# Single replacements in a minibinder against a DMP19 family protein

The target is a DMP19 family protein from Pseudomonadota.

Target sequence: MDKNRYLLELSESDQIDFGKVDFQDQSEEQRVFSAVWALESHVNSGGFLQYFSSWDGDTANFAPDALRRIGANACAEIVERALRSVTQEQLPDNYDQRKALISSLIQIDPDKLEHSDADFFTYPDDLTNLLYEYVQKNQSAFSKS

Starting minibinder: MAPSGRYYRLKLNMGKGKELTIDTSGFSLEEALEIVEDAMEAVREVSDTDDPLEKAIFARYLERLAAIREALLEEIAQ

Here is the predicted structure of the unmutated complex.
């Protein structure tokens, strides 16, 4: 099974699915997976604009730590800069508050997050491989049986 | 996600609680192209929205999908 398919199947499991277990209630290792997977999925689609305004945006404040735990230090710095560009405090955990903040940002500076998106799209860390290795190293946290 | 271009995985929030997940792994280049072009059409159908945030995100979807489409066409032509 290739690494991408393995990680996809894991992301759809009952232990990782946000619809079944809230992010704050996940184990430390599961939260690392959830944050990296959400970041990658959303930024590759609609950039940081999508990531920060999505349902999964409650992972964003943890994402730099999660990335560093898997060894993705360049991506961690990019996410930190993106977070600082939208707020000097933590991004709101509440979906409506976070979406309202991002909406007001777009009205003032519609291109603000495009530089962070461009940095992420240089793909400075191999997130698929790093996340796969992290899961293999911590298999007990991701056991299905 | 990875610039290697063998597969593409996208998570598109289409509005009104609808989500479209695109995953080209396990498909031929021509099948992947069809999946991407179908996704572009789906995004165009929802992109006439009054919500400035949705409008900006949908524009980013079309930019990403167009870049992927160009990469796939170049690969097919080789």
């Amino acid at each position: 099974m290739d690494k991408n398919r393995y990680l996809l199947e894991l992301s759809e499991s009952d232990q990782i699915d946000f619809g079944k277990v809230d992010f704050q209630d996940q184990s430390e290792e599961q939260r690392v997976f959830s944050a990296v997977w959400a970041l990658e999925s959303h930024v590759n689609s609609g950039g940081f604009l999508q990531y920060f305004s999505s349902w999964d945006g409650d992972t964003a404040n943890f994402a730099p730590d999660a990335l560093r735990r898997i060894g993705a230090n360049a991506c961690a710095e990019i996410v930190e800069r993106a977070l600082r560009s939208v707020t000097q405090e933590q991004l709101p955990d509440n979906y409506d508050q976070r979406k309202a903040l991002i909406s007001s940002l777009i009205q003032i500076d519609p291109d603000k997050l495009e530089h962070s998106d461009a940095d992420f799209f240089t793909y400075p860390d191999d997130l698929t491989n790093l996340l796969y290795e992290y899961v293999q190293k911590n298999q007990s946290a991701f056991s299905k049986s | 996600m990875a610039p290697s271009g063998r597969y593409y995985r996208l998570k598109l929030n289409m509005g009104k609680g609808k989500e479209l997940t695109i995953d080209t792994s396990g498909f031929s280049l021509e099948e992947a192209l069809e999946i991407v072009e179908d996704a572009m059409e789906a995004v165009r159908e929802v992109s006439d929205t009054d919500d400035p945030l949705e409008k900006a995100i949908f524009a980013r979807y079309l930019e990403r999908l167009a870049a992927i489409r160009e990469a796939l066409l170049e690969e097919i032509a080789q």

All structures here are predicted, and every verdict on binding is computed from them rather than measured.

## 1. L12E

The prediction suggests that L12E leaves affinity about where it was. Leu12, on the binder's first strand, only grazes target Ser45. Glu12 rests against target Trp37 but sits near the like-charged Glu40. The binder also shifts, losing loop contacts with target Tyr123 and Asn4, so gains and losses may cancel. The starting design remains the parent.

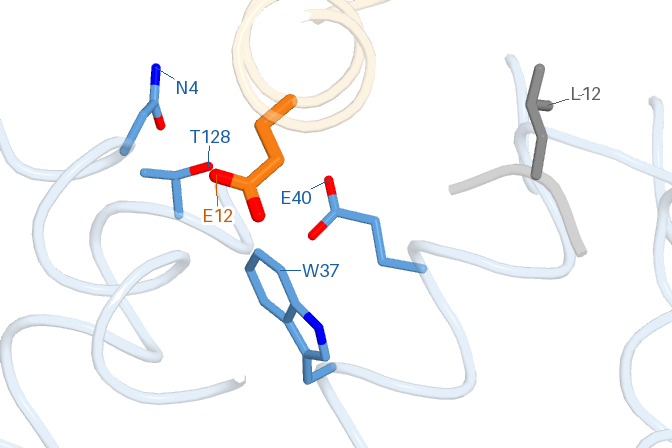
L12E with the old binder laid onto the new pose: old side chain gray, new one orange, and target Asn4, Trp37, Glu40 and Thr128 blue. These views use one predicted model apiece and draw its polar contacts as dashes; some don't hold up in repeat predictions, and the text doesn't count them.

## 2. L12R

With L12R in place, the binder is expected to bind about as well as the parent. Arg12 finds no lasting partner. In a shifted pose, binder Arg9 and Arg60 gain packing against target Glu40 and Glu114, while binder Ala2 and Tyr61 lose contacts. Neither charge appears useful at position 12, and leucine stays.

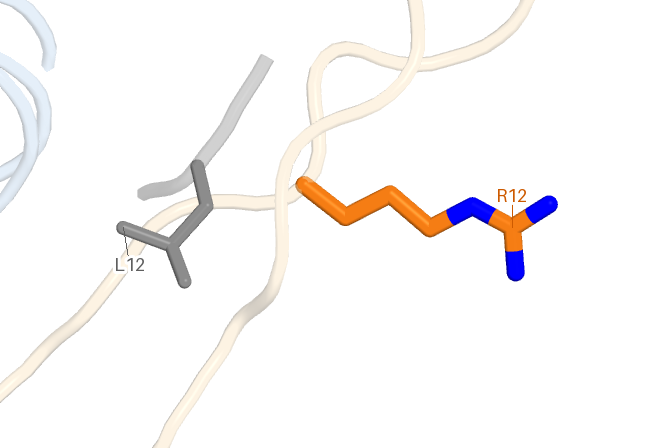
L12R with the old binder overlaid on the new pose and no target residue close enough to draw.

## 3. A2E

When introduced into this binder, A2E has essentially no effect on predicted binding. Ala2, in the binder's N-terminal loop, lies against target Tyr123, whereas Glu2 makes no stable contact. Binder Arg60 also loses its salt bridge to target Glu114. These losses appear tolerable, but the mutant is not kept.

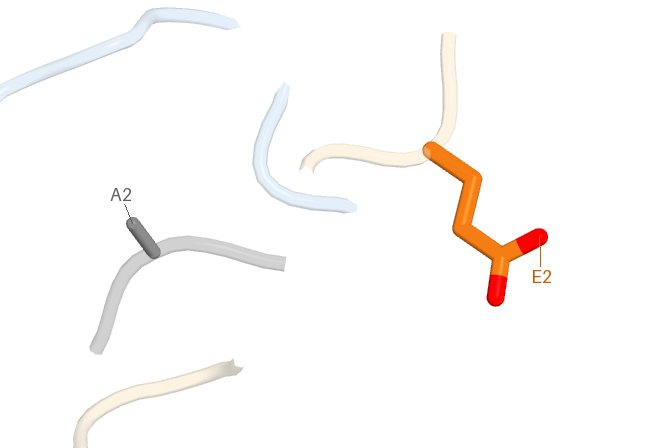
A2E with the old binder overlaid on the new pose and no target residue within drawing range.

## 4. R64V

Relative to the parent, R64V makes a poorer binder in the prediction. Arg64, on the binder's second helix, hydrogen-bonds to the backbone of target Asn44 and leans on Phe121. Valine is short and has no side-chain donor, which probably explains why it merely brushes target Asn44 and Ser45. Binder Arg60 also lets go of target Leu49 and Pro110. Arg64 stays.

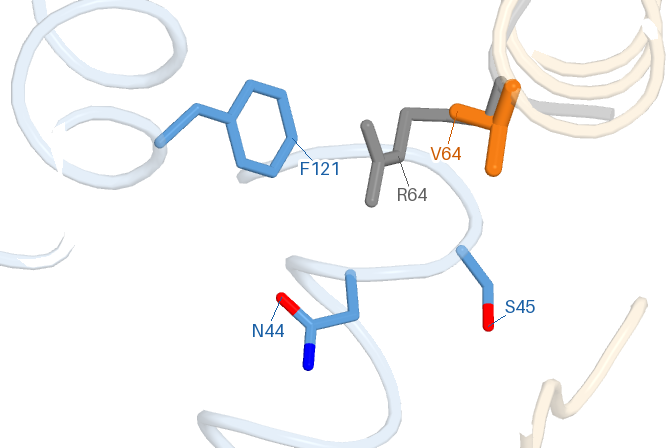
R64V beside target Asn44, Ser45 and Phe121.

## 5. E63R

The computed effect of E63R on binding is an improvement. Glu63, on the binder's second helix, has no steady partner, but Arg63 forms a salt bridge with target Glu114. Its neighbors gain hydrogen bonds too: Arg60 to the backbone of target Lys112, and Arg64 to target Tyr123. Positive charge plausibly suits this acidic patch, and the mutant becomes the parent.

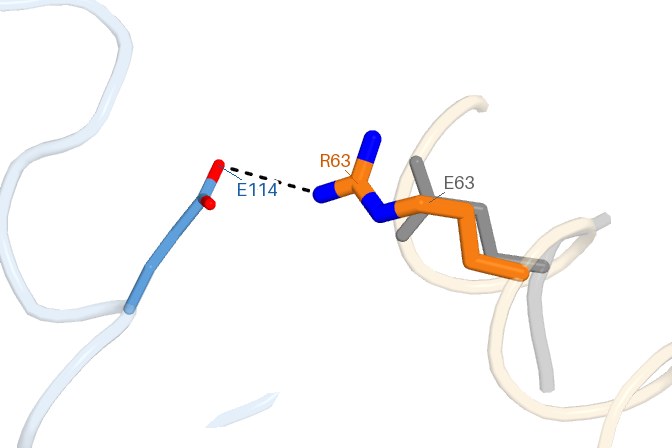
E63R with target Glu114.

## 6. I57W

I57W, compared with the parent, is predicted to reduce affinity sharply. Ile57, on the binder's second helix, touches target Leu49. Trp57 keeps that contact, reaches target Gln50 and hydrogen-bonds to Ser53, but the binder moves. Despite some new contacts, binder Leu10 leaves target Ser45, and binder Lys11 and Arg64 lose hydrogen bonds to target Gln50 and Asn44. The indole is probably too bulky for the original fit, so Ile57 stays.

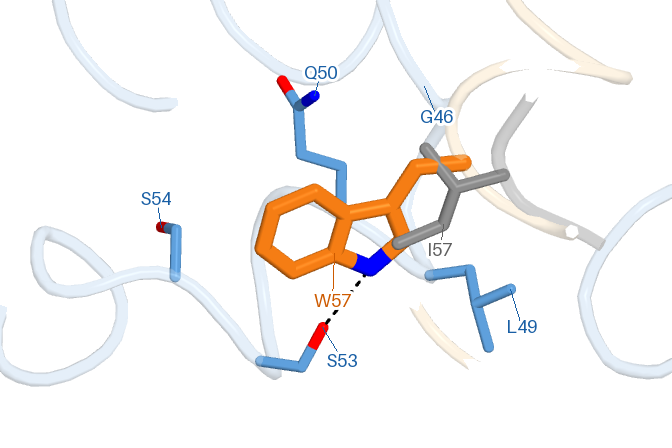
I57W among target Gly46, Leu49, Gln50, Ser53 and Ser54.

## 7. L53M

It would seem that L53M leaves modelled affinity where it was. Leu53, on the binder's second helix, sits against target Leu49 and Lys99. Methionine retains Leu49 and trades Lys99 for target Ile102 and Ser103. This looks like an even exchange between hydrophobic side chains of similar size, and the parent is unchanged.

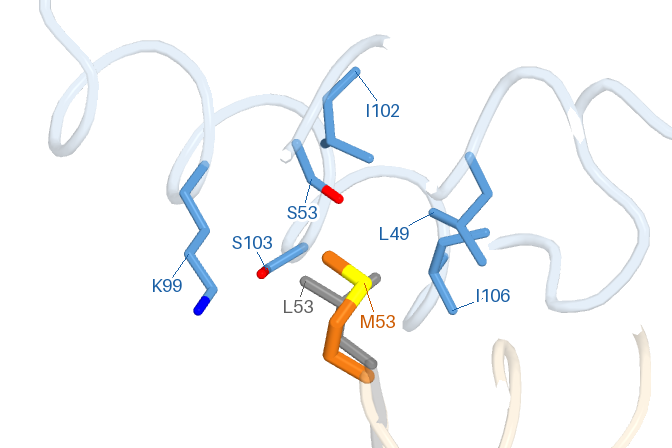
L53M with target Leu49, Ser53, Lys99, Ile102, Ser103 and Ile106.

## 8. K11Q

With K11Q in place, predicted binding is much the same. Lys11, on the binder's first strand, contacts target His42 and forms a salt bridge with Asp56. Glutamine gives up both but keeps the hydrogen bonds from its backbone to target Ser45 and Gln50, suggesting that the main chain does much of the work. The parent keeps lysine.

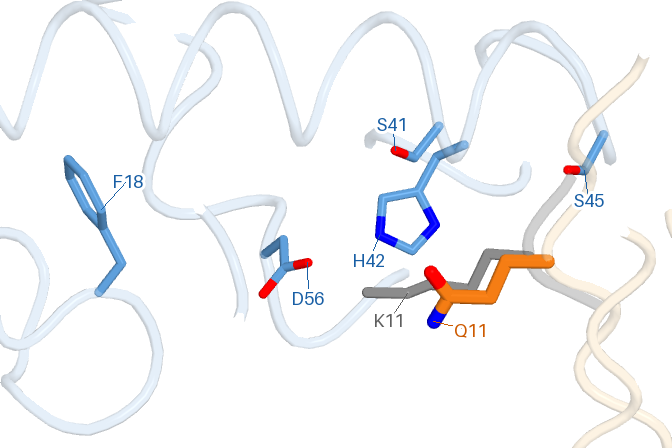
K11Q near target Phe18, Ser41, His42, Ser45 and Asp56.

## 9. L12K

Introducing L12K has no clear effect on computed binding. In this parent Leu12 rests on target Ser45, while Lys12 has no consistent contact. The pose shifts: binder Arg9 loses target Trp37 and Glu40 and approaches the like-charged Arg5, but binder Lys11 takes over the Glu40 salt bridge, perhaps compensating. The replacement is set aside.

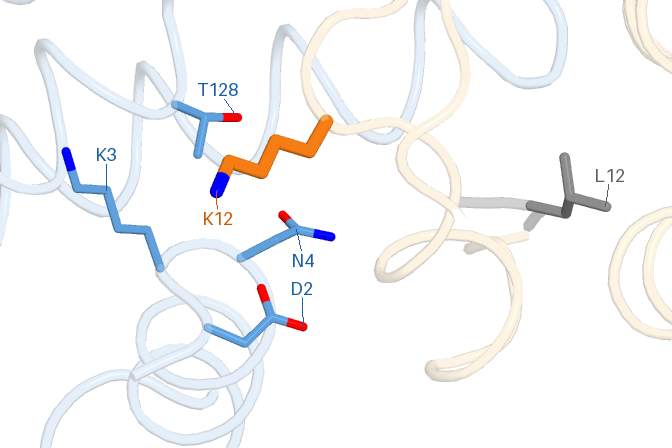
L12K with the old binder overlaid on the new pose, alongside target Asp2, Lys3, Asn4 and Thr128.

## 10. A56L

Relative to the parent, A56L gives a poorer predicted binder. Ala56, on the binder's second helix, meets target Ile106, and leucine additionally reaches Leu49 and Pro110. Binder Asp23 gains a hydrogen bond to target Asn4, but binder Arg60 loses its bond to the backbone of target Lys112. The larger side chain may crowd that arginine, a helical turn away. Alanine stays.

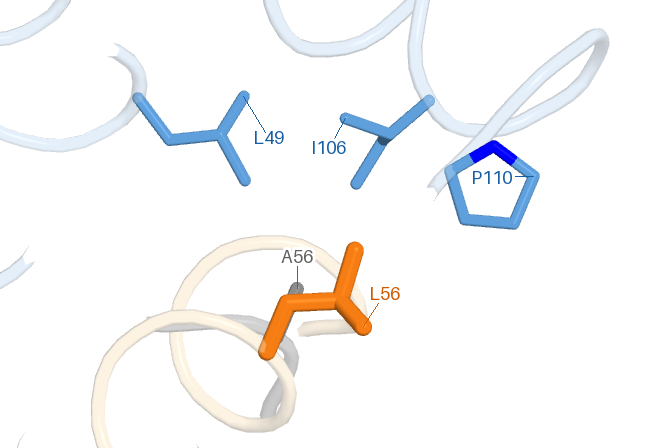
A56L against target Leu49, Ile106 and Pro110.

## 11. R64E

The predicted effect of R64E on binding is a large reduction. Binder Arg64 engages target Asn44, Phe121 and Tyr123, whereas Glu64 hardly reaches Ser45. Further losses follow at binder Arg9 and Arg60, despite new packing by binder Pro52 and Leu53. Together with R64V, this suggests that the site needs arginine's reach and hydrogen-bond donors, and negative charge may add a penalty near acidic target residues. The mutant is dropped.

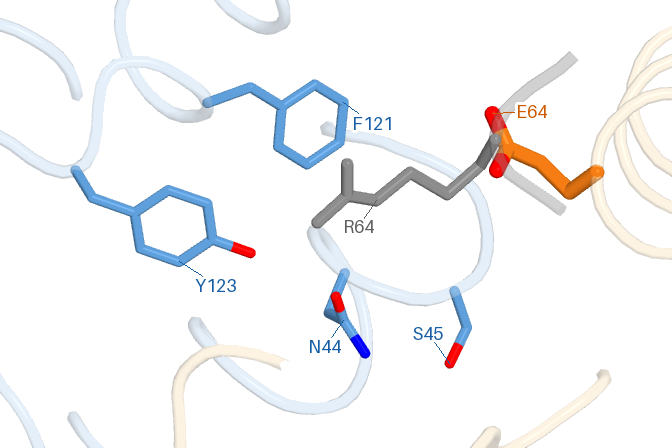
R64E beside target Asn44, Ser45, Phe121 and Tyr123.

## 12. E45A

E45A, compared with the parent, is predicted to preserve affinity. Position 45 lies on the binder's first helix, and neither glutamate nor alanine holds a contact with the target, which fits the neutral result. The parent keeps Glu45.

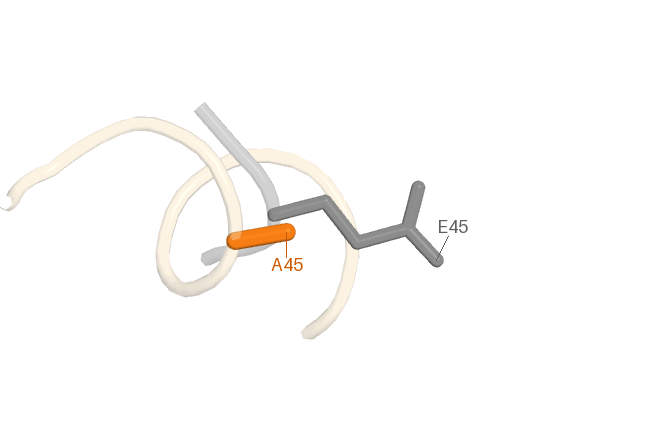
E45A, with no target residue near enough to draw.

## 13. M14L

It would seem from the prediction that M14L leaves affinity higher. Neither Met14 nor Leu14, on the binder's first strand, makes a lasting target contact, so the contacts do not explain the gain. The less flexible leucine might steady the binder's own fold, though that is conjecture. This mutant, which also carries E63R, becomes the parent.

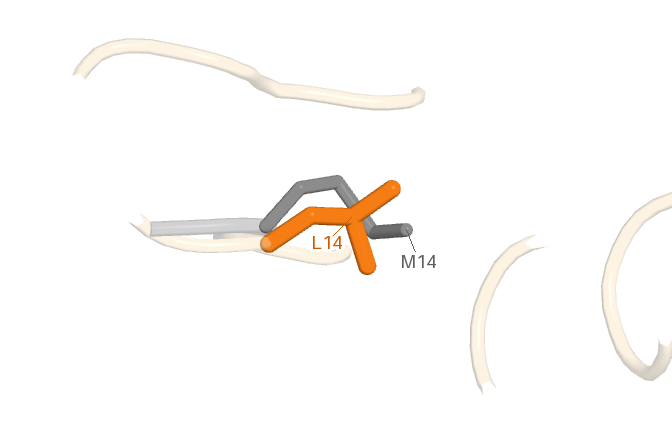
M14L, with no target residue within drawing range.

## 14. Y61Q

With Y61Q in place, the binder is expected to bind better. Tyr61, on its second helix, covers target Ser45, Gly46 and Gln50 and hydrogen-bonds to Gln50. Gln61 keeps only Ser45, and binder Arg64 loses its bond to the backbone of target Asn44. In return, binder Lys11 gains packing and a backbone-to-backbone hydrogen bond with target Ser41, and binder Asp23 meets target Leu8. Removing the ring may let the strands settle closer. The replacement joins the parent.

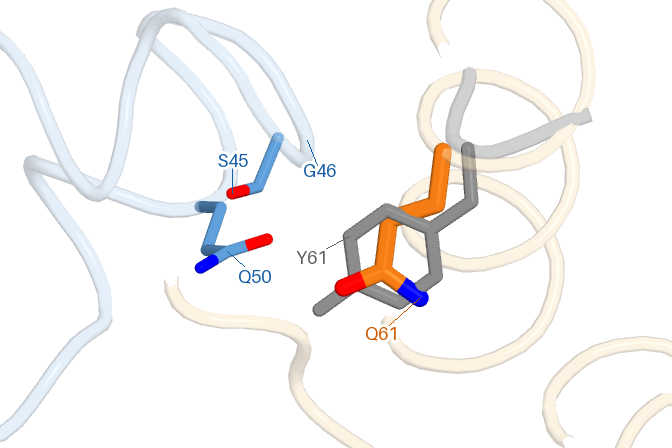
Y61Q with target Ser45, Gly46 and Gln50.

## 15. K11E

When introduced into this parent, K11E impairs predicted binding. Binder Glu11 retains lysine's backbone hydrogen bonds and its packing against target Ser41 and His42, but loses the salt bridge to Asp56. New contacts from binder Asn13 and Gln61 to target Gln50 do not make up the difference. Since glutamine loses that bridge harmlessly in an earlier parent, repulsion from Asp56 is the likelier cause. Lys11 stays.

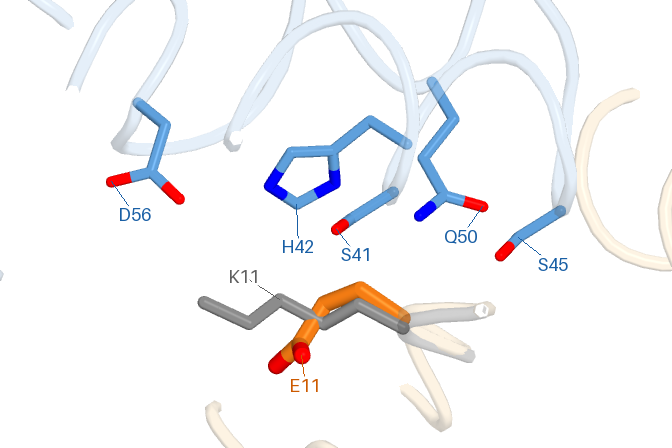
K11E among target Ser41, His42, Ser45, Gln50 and Asp56.

## 16. R60L

Relative to the parent, R60L makes a poorer binder in the model. Binder Arg60 forms a salt bridge with target Glu114 and hydrogen-bonds to the backbone of Pro110 and Lys112. Leucine reproduces only its packing against target Gly46 and Leu49. Losing the charged tip presumably outweighs the contacts gained by binder Met1, Leu53 and Arg64, and the mutant is not kept.

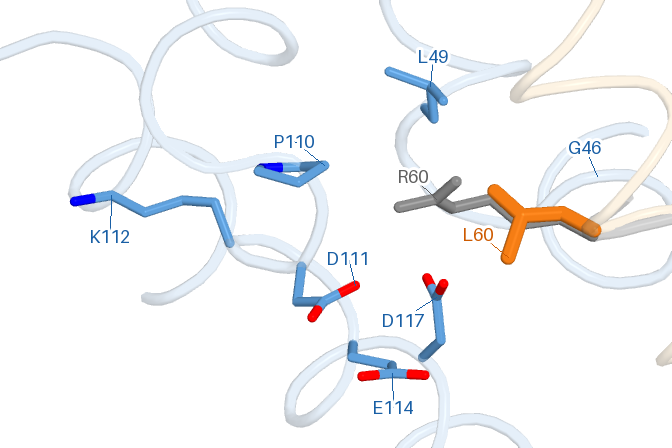
R60L with target Gly46, Leu49, Pro110, Asp111, Lys112, Glu114 and Asp117.

## What the predictions favor

The best design overall is M14L+Y61Q+E63R. It has a confidently modelled interface and is predicted to bind far better than the starting design.

Final sequence: MAPSGRYYRLKLNLGKGKELTIDTSGFSLEEALEIVEDAMEAVREVSDTDDPLEKAIFARQLRRLAAIREALLEEIAQ

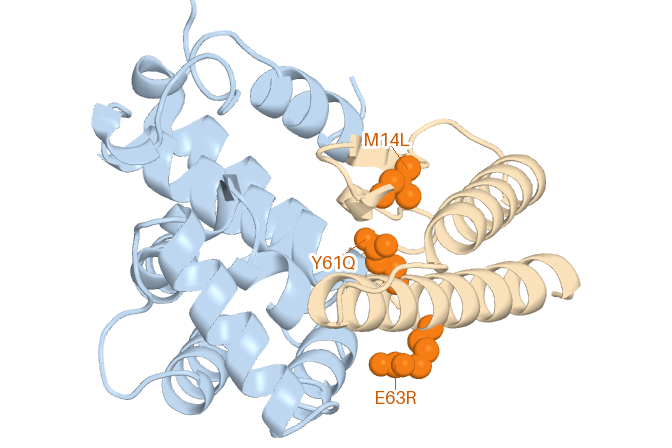
The final complex, with the target pale blue, the binder pale orange and the side chains that differ from the start as orange spheres.

The predictions favor arginines along the binder's second helix. Arg60 and Arg63 pair with target Glu114, Arg60 also holds the target backbone at Pro110 and Lys112, and Arg64 reaches target Asn44 and Phe121. Earlier in that helix, modest hydrophobic side chains suit the surface around target Leu49 and Ile106: leucine or methionine at binder position 53, alanine at 56 and isoleucine at 57. Glutamine is preferred to tyrosine at 61.

The other anchor is the binder's first strand. Arg9 meets target Trp37 and Glu40, and Leu10 meets target Asn44 and Ser45, although neither position is tested by replacement. Binder position 11 bonds through its backbone to target Ser41, Ser45 and Gln50 and accepts lysine or glutamine. Leucine is favored at binder position 14 for reasons that remain unclear, while the replacements tried at 2, 12 and 45 make little difference.

The predictions disfavor acidic residues at binder positions 11 and 64, aliphatic substitutes for Arg60 or Arg64, and extra bulk at 56 or 57, where larger side chains touch more of the target yet lower the expected affinity.